Reading the interface of a minibinder against a WXG100 protein

The target is a protein of the WXG100 family from Mycobacteriaceae, a family associated with type VII secretion. Its binding site runs along its helices and is largely hydrophobic, with polar and charged side chains among the leucines, methionines and phenylalanines.

Target sequence: MSLIEYNVPMIQDCAQQIAACKTLTAEVAAEANKLKALTETSFQGGGGDGFRENYTRAITMVDALSGKLNEAETALLTGADGMVAKDASIKAQYV

The starting design is an 85-residue minibinder that meets this site with its second and third helices and the loop between them.

Starting sequence: MNFYERVAERVRRLPTTGPAGEVRATLEFGLAEAARPRRRIRRTRRNERRAVDRGLRRHLRNLRRFQEDQLELVDTLIGAREALL

Modelled complex:
Amino acid sequence: MSLIEYNVPMIQDCAQQIAACKTLTAEVAAEANKLKALTETSFQGGGGDGFRENYTRAITMVDALSGKLNEAETALLTGADGMVAKDASIKAQYV
Amino acid sequence: MNFYERVAERVRRLPTTGPAGEVRATLEFGLAEAARPRRRIRRTRRNERRAVDRGLRRHLRNLRRFQEDQLELVDTLIGAREALL
């Protein structure tokens, strides 16, 4: 059994989960921005300082995580492409 | 009662319409998304233990760490919304 046949389901699952993390990260940013807009028009006073602190922290985390997820996706796909090319080269030797 | 159970109880008391309804919908999103990362983390740990290739295991470990950071991100968003209540 080649490395491709043995690892492919796990490689595919890992790539799908990285993509899911990217999607969820973007959804969290959209929700945070919606809350920010609401505080500017509807929720005056009260928890403003607490919200602002948590909003800023969340957006900072989104920026950092998005960058790292893009790098991880590239690294995974680059490694997977290397495995496919290596496996194809080995198979070509048995014609 | 844990943090998520307290938030869930408060959400059930919010109106379903108007500005309060928008806050309710956002909190419901956060509560639902908190459950997904925990299940995904458990699956990734299982795959990390089962992977024979060192490179794949390293990618799965990095993914698990990203999923843990994502859970923290969801928790932070829930905290931001709770401050508005």

All structures and binding effects here are predicted by computer, not measured. Each step makes two replacements in the working design, meaning the best variant so far, and is compared with it. Target residues are labelled as such; all others belong to the binder.

Problem 1. What follows from Val52Gly in the loop and Gln70Leu in the third helix?

Solution. Computed binding goes down, and the starting design stays. Val52 rests against target Tyr6, while Gln70 hydrogen-bonds to the backbone of target Cys21. Glycine has no side chain to pack, and leucine's cannot form that bond. Either loss could matter, but the variant cannot be placed reliably on the target.

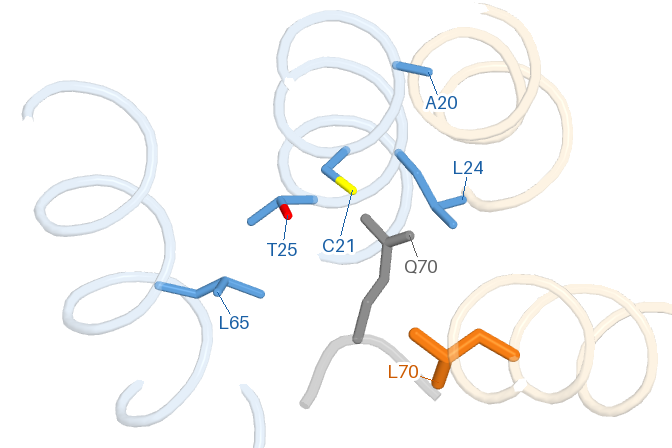
Gln70Leu overlaid on the earlier pose, with the old side chain gray, the new one orange and target residues, including Cys21, Leu24 and Thr25, blue. The close-ups each come from a single predicted structure, whose polar contacts are dashed; the text counts only contacts that most of the models share.

Problem 2. How does the design fare with Pro37Thr in the second helix and Val52Thr in the loop?

Solution. It is far more likely to bind, by the model, and both replacements enter the working design. Threonine resembles valine in shape, so Thr52 keeps the contact with target Tyr6 while adding a hydrogen bond to target Asn7. Nearby, Asn47 and Ala51 now reach target Met10, and Asp53 reaches target Met83. Residue 37 only grazes target Leu24 in either form, though removing a proline may steady the helix. Either replacement could be responsible.

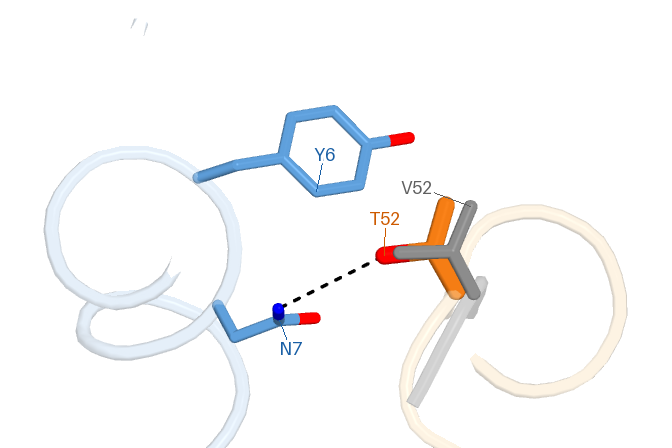
Val52Thr beside target Tyr6 and Asn7.

Problem 3. Glu72Tyr and Leu84Phe add two aromatic rings to the third helix. What happens?

Solution. Computed binding falls, so neither is kept. Glu72 lies against target Met61, whereas Tyr72 finds no lasting partner. Phe84 touches target Leu35, Thr39 and Phe43 but lacks leucine's contact with target Phe51. Leu73 and Leu77 also lose target Val28 and Ala32, respectively, suggesting that the helix sits less snugly.

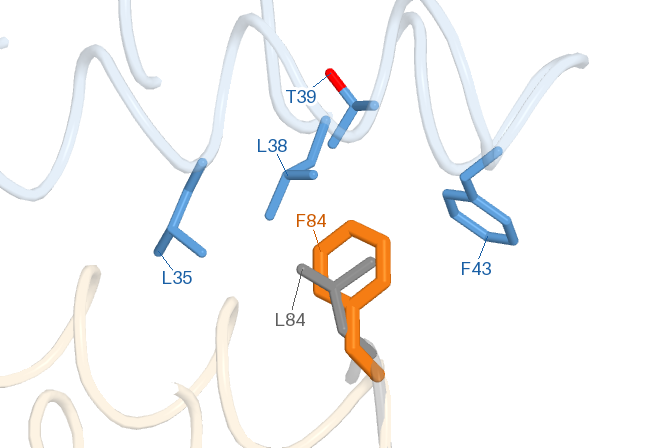
Leu84Phe among target Leu35, Thr39 and Phe43, with the old binder overlaid on the new pose.

Problem 4. What is the effect of Glu33Arg in the second helix with Leu60Ile in the third?

Solution. The model makes this variant less likely to bind, and it is set aside. Arg33 turns a like-charge pairing with target Glu27 into a salt bridge, and Ile60 adds target Met10 while keeping target Cys14. Both look helpful. Although Leu77 loses target Ala32, the contacts do not readily explain the decline.

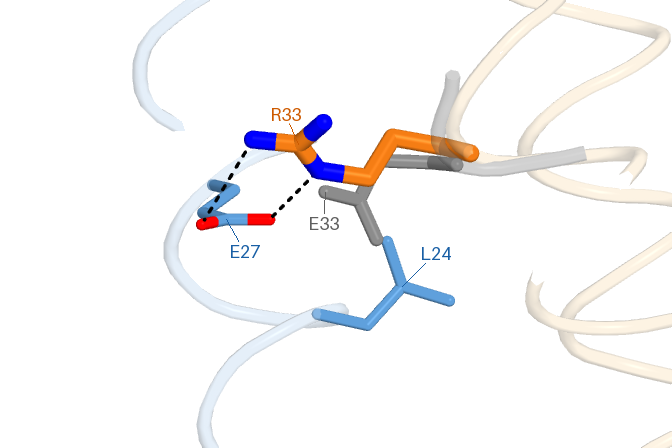
Glu33Arg with target Leu24 and Glu27.

Problem 5. Where do Thr52Pro in the loop and Phe66Asp in the third helix take the design?

Solution. Computed binding goes down, and the working design stands. Pro52 touches target Asn7 but gives up the hydrogen bond to it, along with the contact with target Tyr6. Phe66 covers target Lys68, Leu69 and Ala72, while the short, charged aspartate reaches only the lysine. A new salt bridge from Asp69 to that lysine apparently does not compensate.

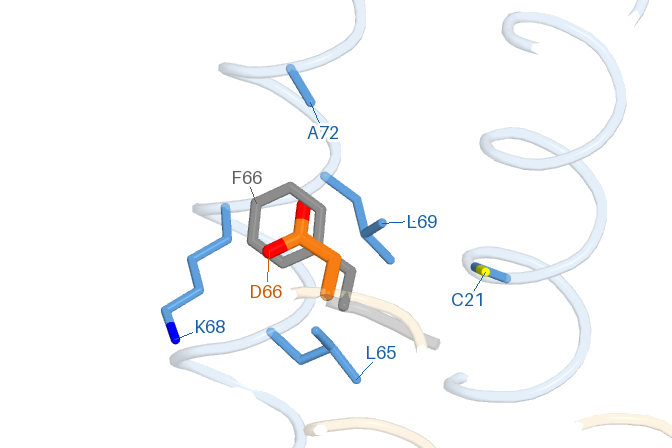
Phe66Asp facing target Lys68, Leu69 and Ala72.

Problem 6. Leu63Met and Gln70Arg both lie in the third helix. How does the prediction respond?

Solution. Computed binding drops steeply, and both are discarded. In the working design, Leu63 nestles among target Cys14, Gln17 and Ile18, and Gln70 hydrogen-bonds to target Thr25 and the backbone of target Cys21. The variant has no dependable pose. A long, charged arginine may not fit glutamine's place, and flexible methionine may pack less firmly than leucine.

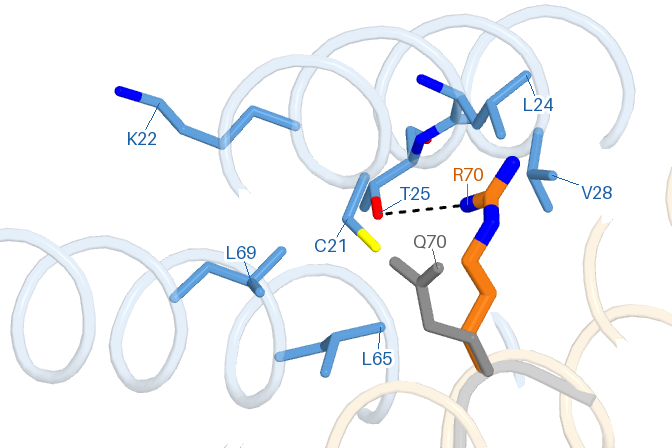
Gln70Arg near target Cys21, Leu24 and Thr25.

Problem 7. What comes of Glu22Trp in the second helix and Ala51Tyr in the loop?

Solution. By the model, the design becomes less likely to bind, so the pair is dropped. Trp22 leans on target Leu38, which glutamate hardly reaches, and Tyr51 meets target Met10 as alanine does. However, Thr52 leaves target Tyr6, and Asn47 loses its hydrogen bond to target Asp13. The added bulk may unsettle the region around the loop.

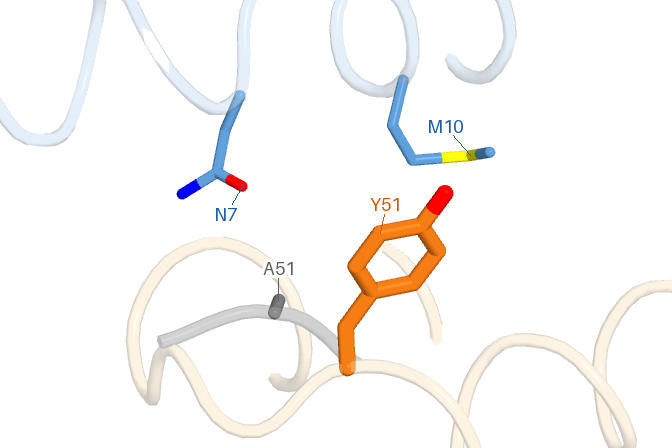
Ala51Tyr next to target Asn7 and Met10.

Problem 8. How do Thr26Gln in the second helix and Thr52Ile in the loop compare with the two threonines?

Solution. Computed binding goes down sharply, and the threonines stay. Thr26 hydrogen-bonds to target Glu31, whereas the longer glutamine only brushes target Glu31 and Leu35. Ile52 keeps target Tyr6 but, having no hydroxyl, loses the bond to target Asn7. Small polar side chains may suit these spots, though the two effects cannot be separated.

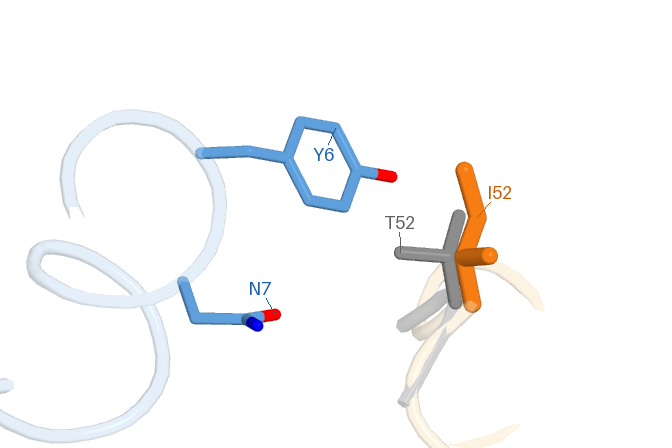
Thr52Ile with target Tyr6 and Asn7.

Problem 9. Leu73Gln and Ala80Thr make the third helix more polar. What is the result?

Solution. The variant is much less likely to bind, by the model, and is not kept. Leu73 sits among target Val28, Ala58, Met61 and Val62, and glutamine loses both valines. Thr80 preserves alanine's contact with target Phe51. A polar amide in a hydrophobic pocket is the likelier cause, although it is not tested alone.

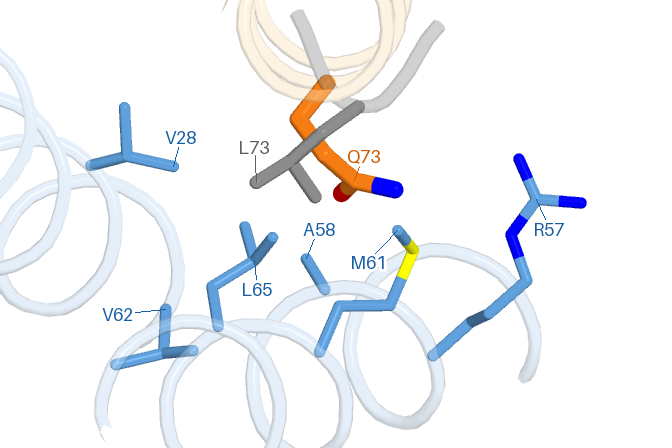
Leu73Gln amid target Val28, Ala58, Met61 and Val62.

Problem 10. What do Phe66Gln and Arg81Tyr, both in the third helix, do together?

Solution. Computed binding goes up, and this variant becomes the working design. Arg81 contacts only target Leu35, but tyrosine also reaches target Ala32 and Phe51 and hydrogen-bonds to that alanine's backbone. A ring with a polar tip seems well suited to this mostly nonpolar patch. Gln66 trades target Ala72 for target Leu65 and bonds to the backbone of target Lys68, so both replacements may contribute.

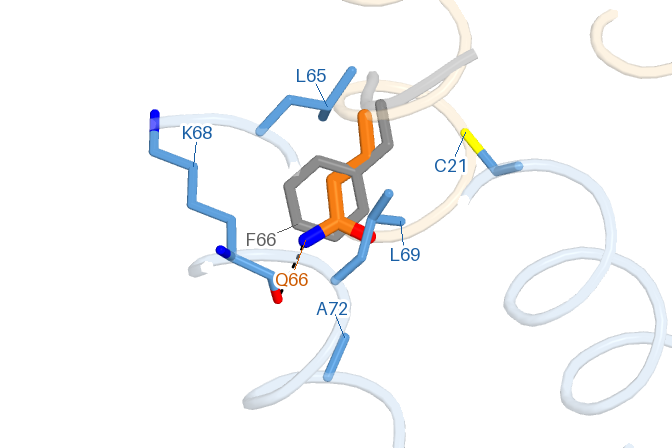
Phe66Gln alongside target Leu65, Lys68 and Leu69.

Problem 11. How does the third helix respond to Leu60Phe and Leu84Glu?

Solution. Computed binding is about level, and the working design keeps its leucines. Phe60 retains target Cys14 and adds target Met10. Leu84 touches target Leu35, Thr39, Phe43 and Phe51, of which glutamate keeps only the threonine. A gain may be offsetting a loss, or neither replacement may matter much.

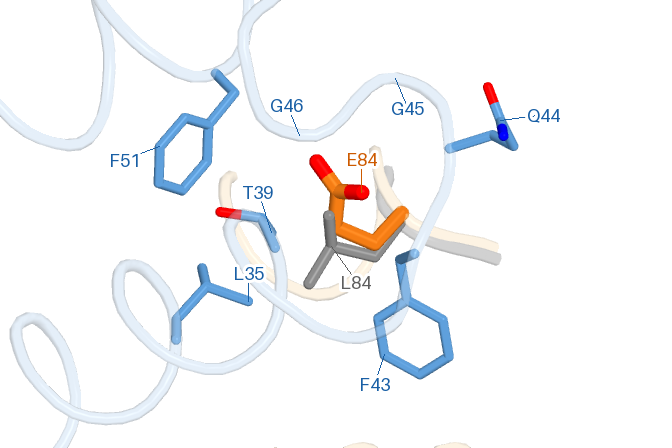
Leu84Glu near target Leu35, Thr39, Phe43 and Phe51.

Problem 12. What happens with Arg40Glu in the second helix and Leu77Tyr in the third?

Solution. A large fall in computed binding rules the pair out. Residue 40 touches target Gln17 with either charge. Leu77 fits among target Val28, Ala32 and Ala58, while tyrosine leaves both alanines and meets target Glu31. Gln70 also loses its hold on target Cys21, including the backbone hydrogen bond, so the larger ring may be displacing the helix.

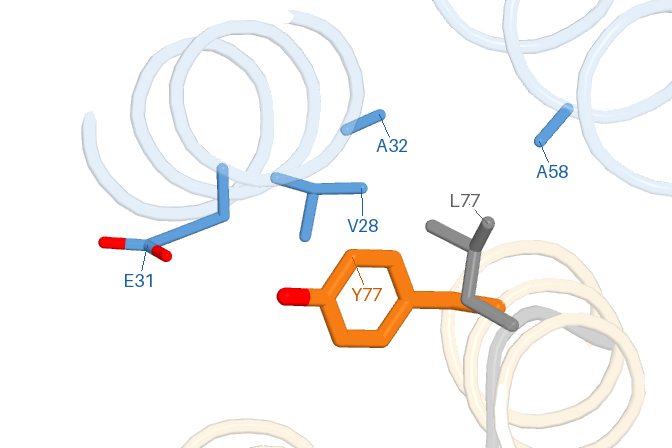
Leu77Tyr with target Val28, Glu31, Ala32 and Ala58.

Problem 13. Phe29Leu and Gln66Leu put a leucine in each contacting helix. What follows?

Solution. The design is more likely to bind, by the model, and both replacements are carried forward. Leu66 keeps target Leu65, Lys68 and Leu69 without glutamine's hydrogen bond, and may better match those two leucines. Phe29 spans target Glu27, Val28 and Glu31, but Leu29 only skims the last, to which Thr26 also loses its hydrogen bond. Contacts alone do not account for the gain.

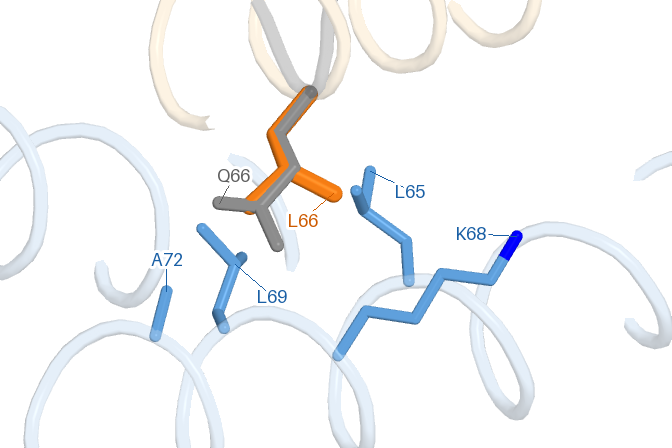
Gln66Leu against target Leu65, Lys68 and Leu69.

Problem 14. What is predicted for His59Tyr and Leu84Val, toward opposite ends of the third helix?

Solution. Computed binding goes down a long way, and neither is adopted. Tyr59 keeps target Ala75 and Leu76, adds target Cys14 and bonds to the backbone of target Ala72. Val84 has the same partners as leucine. These contacts leave the fall unexplained, although Leu63 losing target Ile18 and Leu77 losing target Ala58 hint at a poorer fit between the two ends.

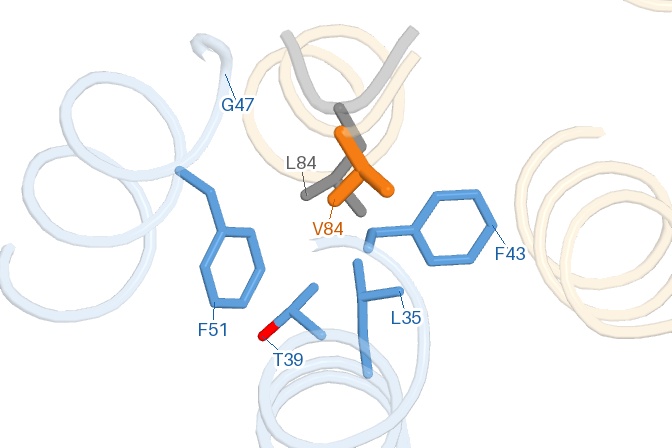
Leu84Val among target Leu35, Thr39, Phe43 and Phe51.

Problem 15. Glu33Gln in the second helix and His59Asn in the third introduce amides. What is their effect?

Solution. The model finds the variant about as likely to bind, so the working design is unchanged. Gln33 swaps a like-charge approach to target Glu31 for a hydrogen bond. Asn59 stays on target Leu76 and bonds to the backbone of target Ala75. Lost packing, including Leu56 on target Met10 and Tyr81 on target Ala32, may cancel these gains.

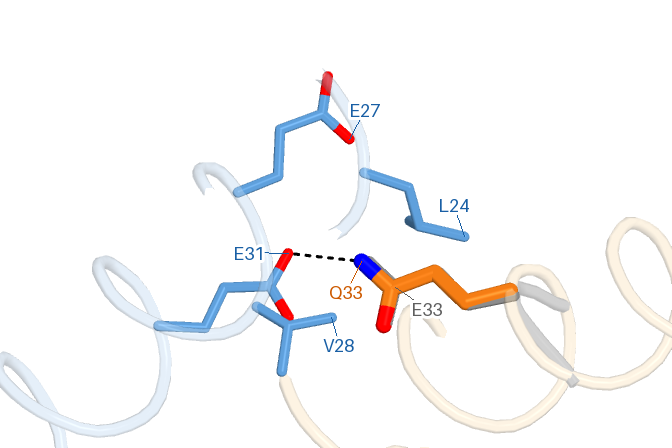
Glu33Gln beside target Leu24, Glu27 and Glu31.

Problem 16. How does the design fare with Asp53Leu in the loop and Val74Ile in the third helix?

Solution. Computed binding falls heavily, and both are rejected. Asp53 lies against target Met83 and forms a salt bridge with target Lys86, which leucine cannot make. Val74 has only a glancing contact with target Val28. Losing the charge pair is a plausible cause, but the variant's placement is too uncertain to show it.

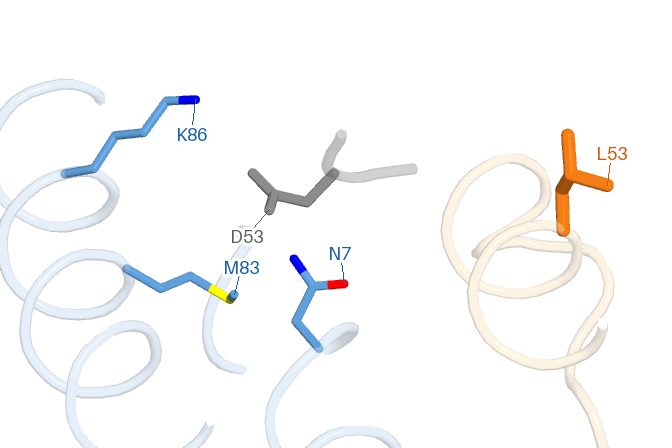
Asp53Leu overlaid on the earlier pose, near target Asn7, Met83 and Lys86.

The best design overall is that of step 13. It carries Phe29Leu, Pro37Thr, Val52Thr, Phe66Leu and Arg81Tyr, and its computed binding is far above that of the start.

Final sequence: MNFYERVAERVRRLPTTGPAGEVRATLELGLAEAARTRRRIRRTRRNERRATDRGLRRHLRNLRRLQEDQLELVDTLIGAYEALL

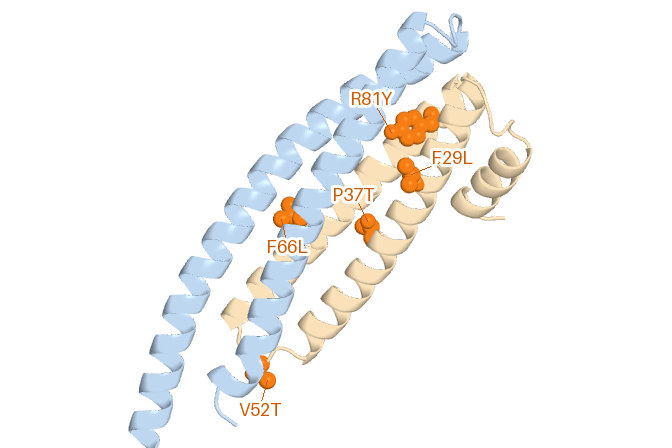
The final complex, with the target pale blue, the binder pale orange and side chains that differ from the start as orange spheres.

For this target, the predictions favor a hydrophobic stripe along the binder's third helix, with leucines at 63, 66, 73 and 77. Within it, they favor Gln70, bonded to target Cys21 and Thr25. Tyr81 and Leu84 cover the patch around target Leu35 and Phe51, although glutamate at 84 is tolerated alongside Phe60. In the loop, they favor a small polar threonine at 52 and an acid at 53 facing target Lys86. Since the replacements come in pairs, each preference is an inference.

The predictions argue against a polar side chain at 73, an acid at 66, leucine or arginine at 70, and bulky rings at 51, 72 or 77. An extra hydrogen bond or salt bridge does not reliably raise computed binding, so judge each one alongside any packing lost elsewhere.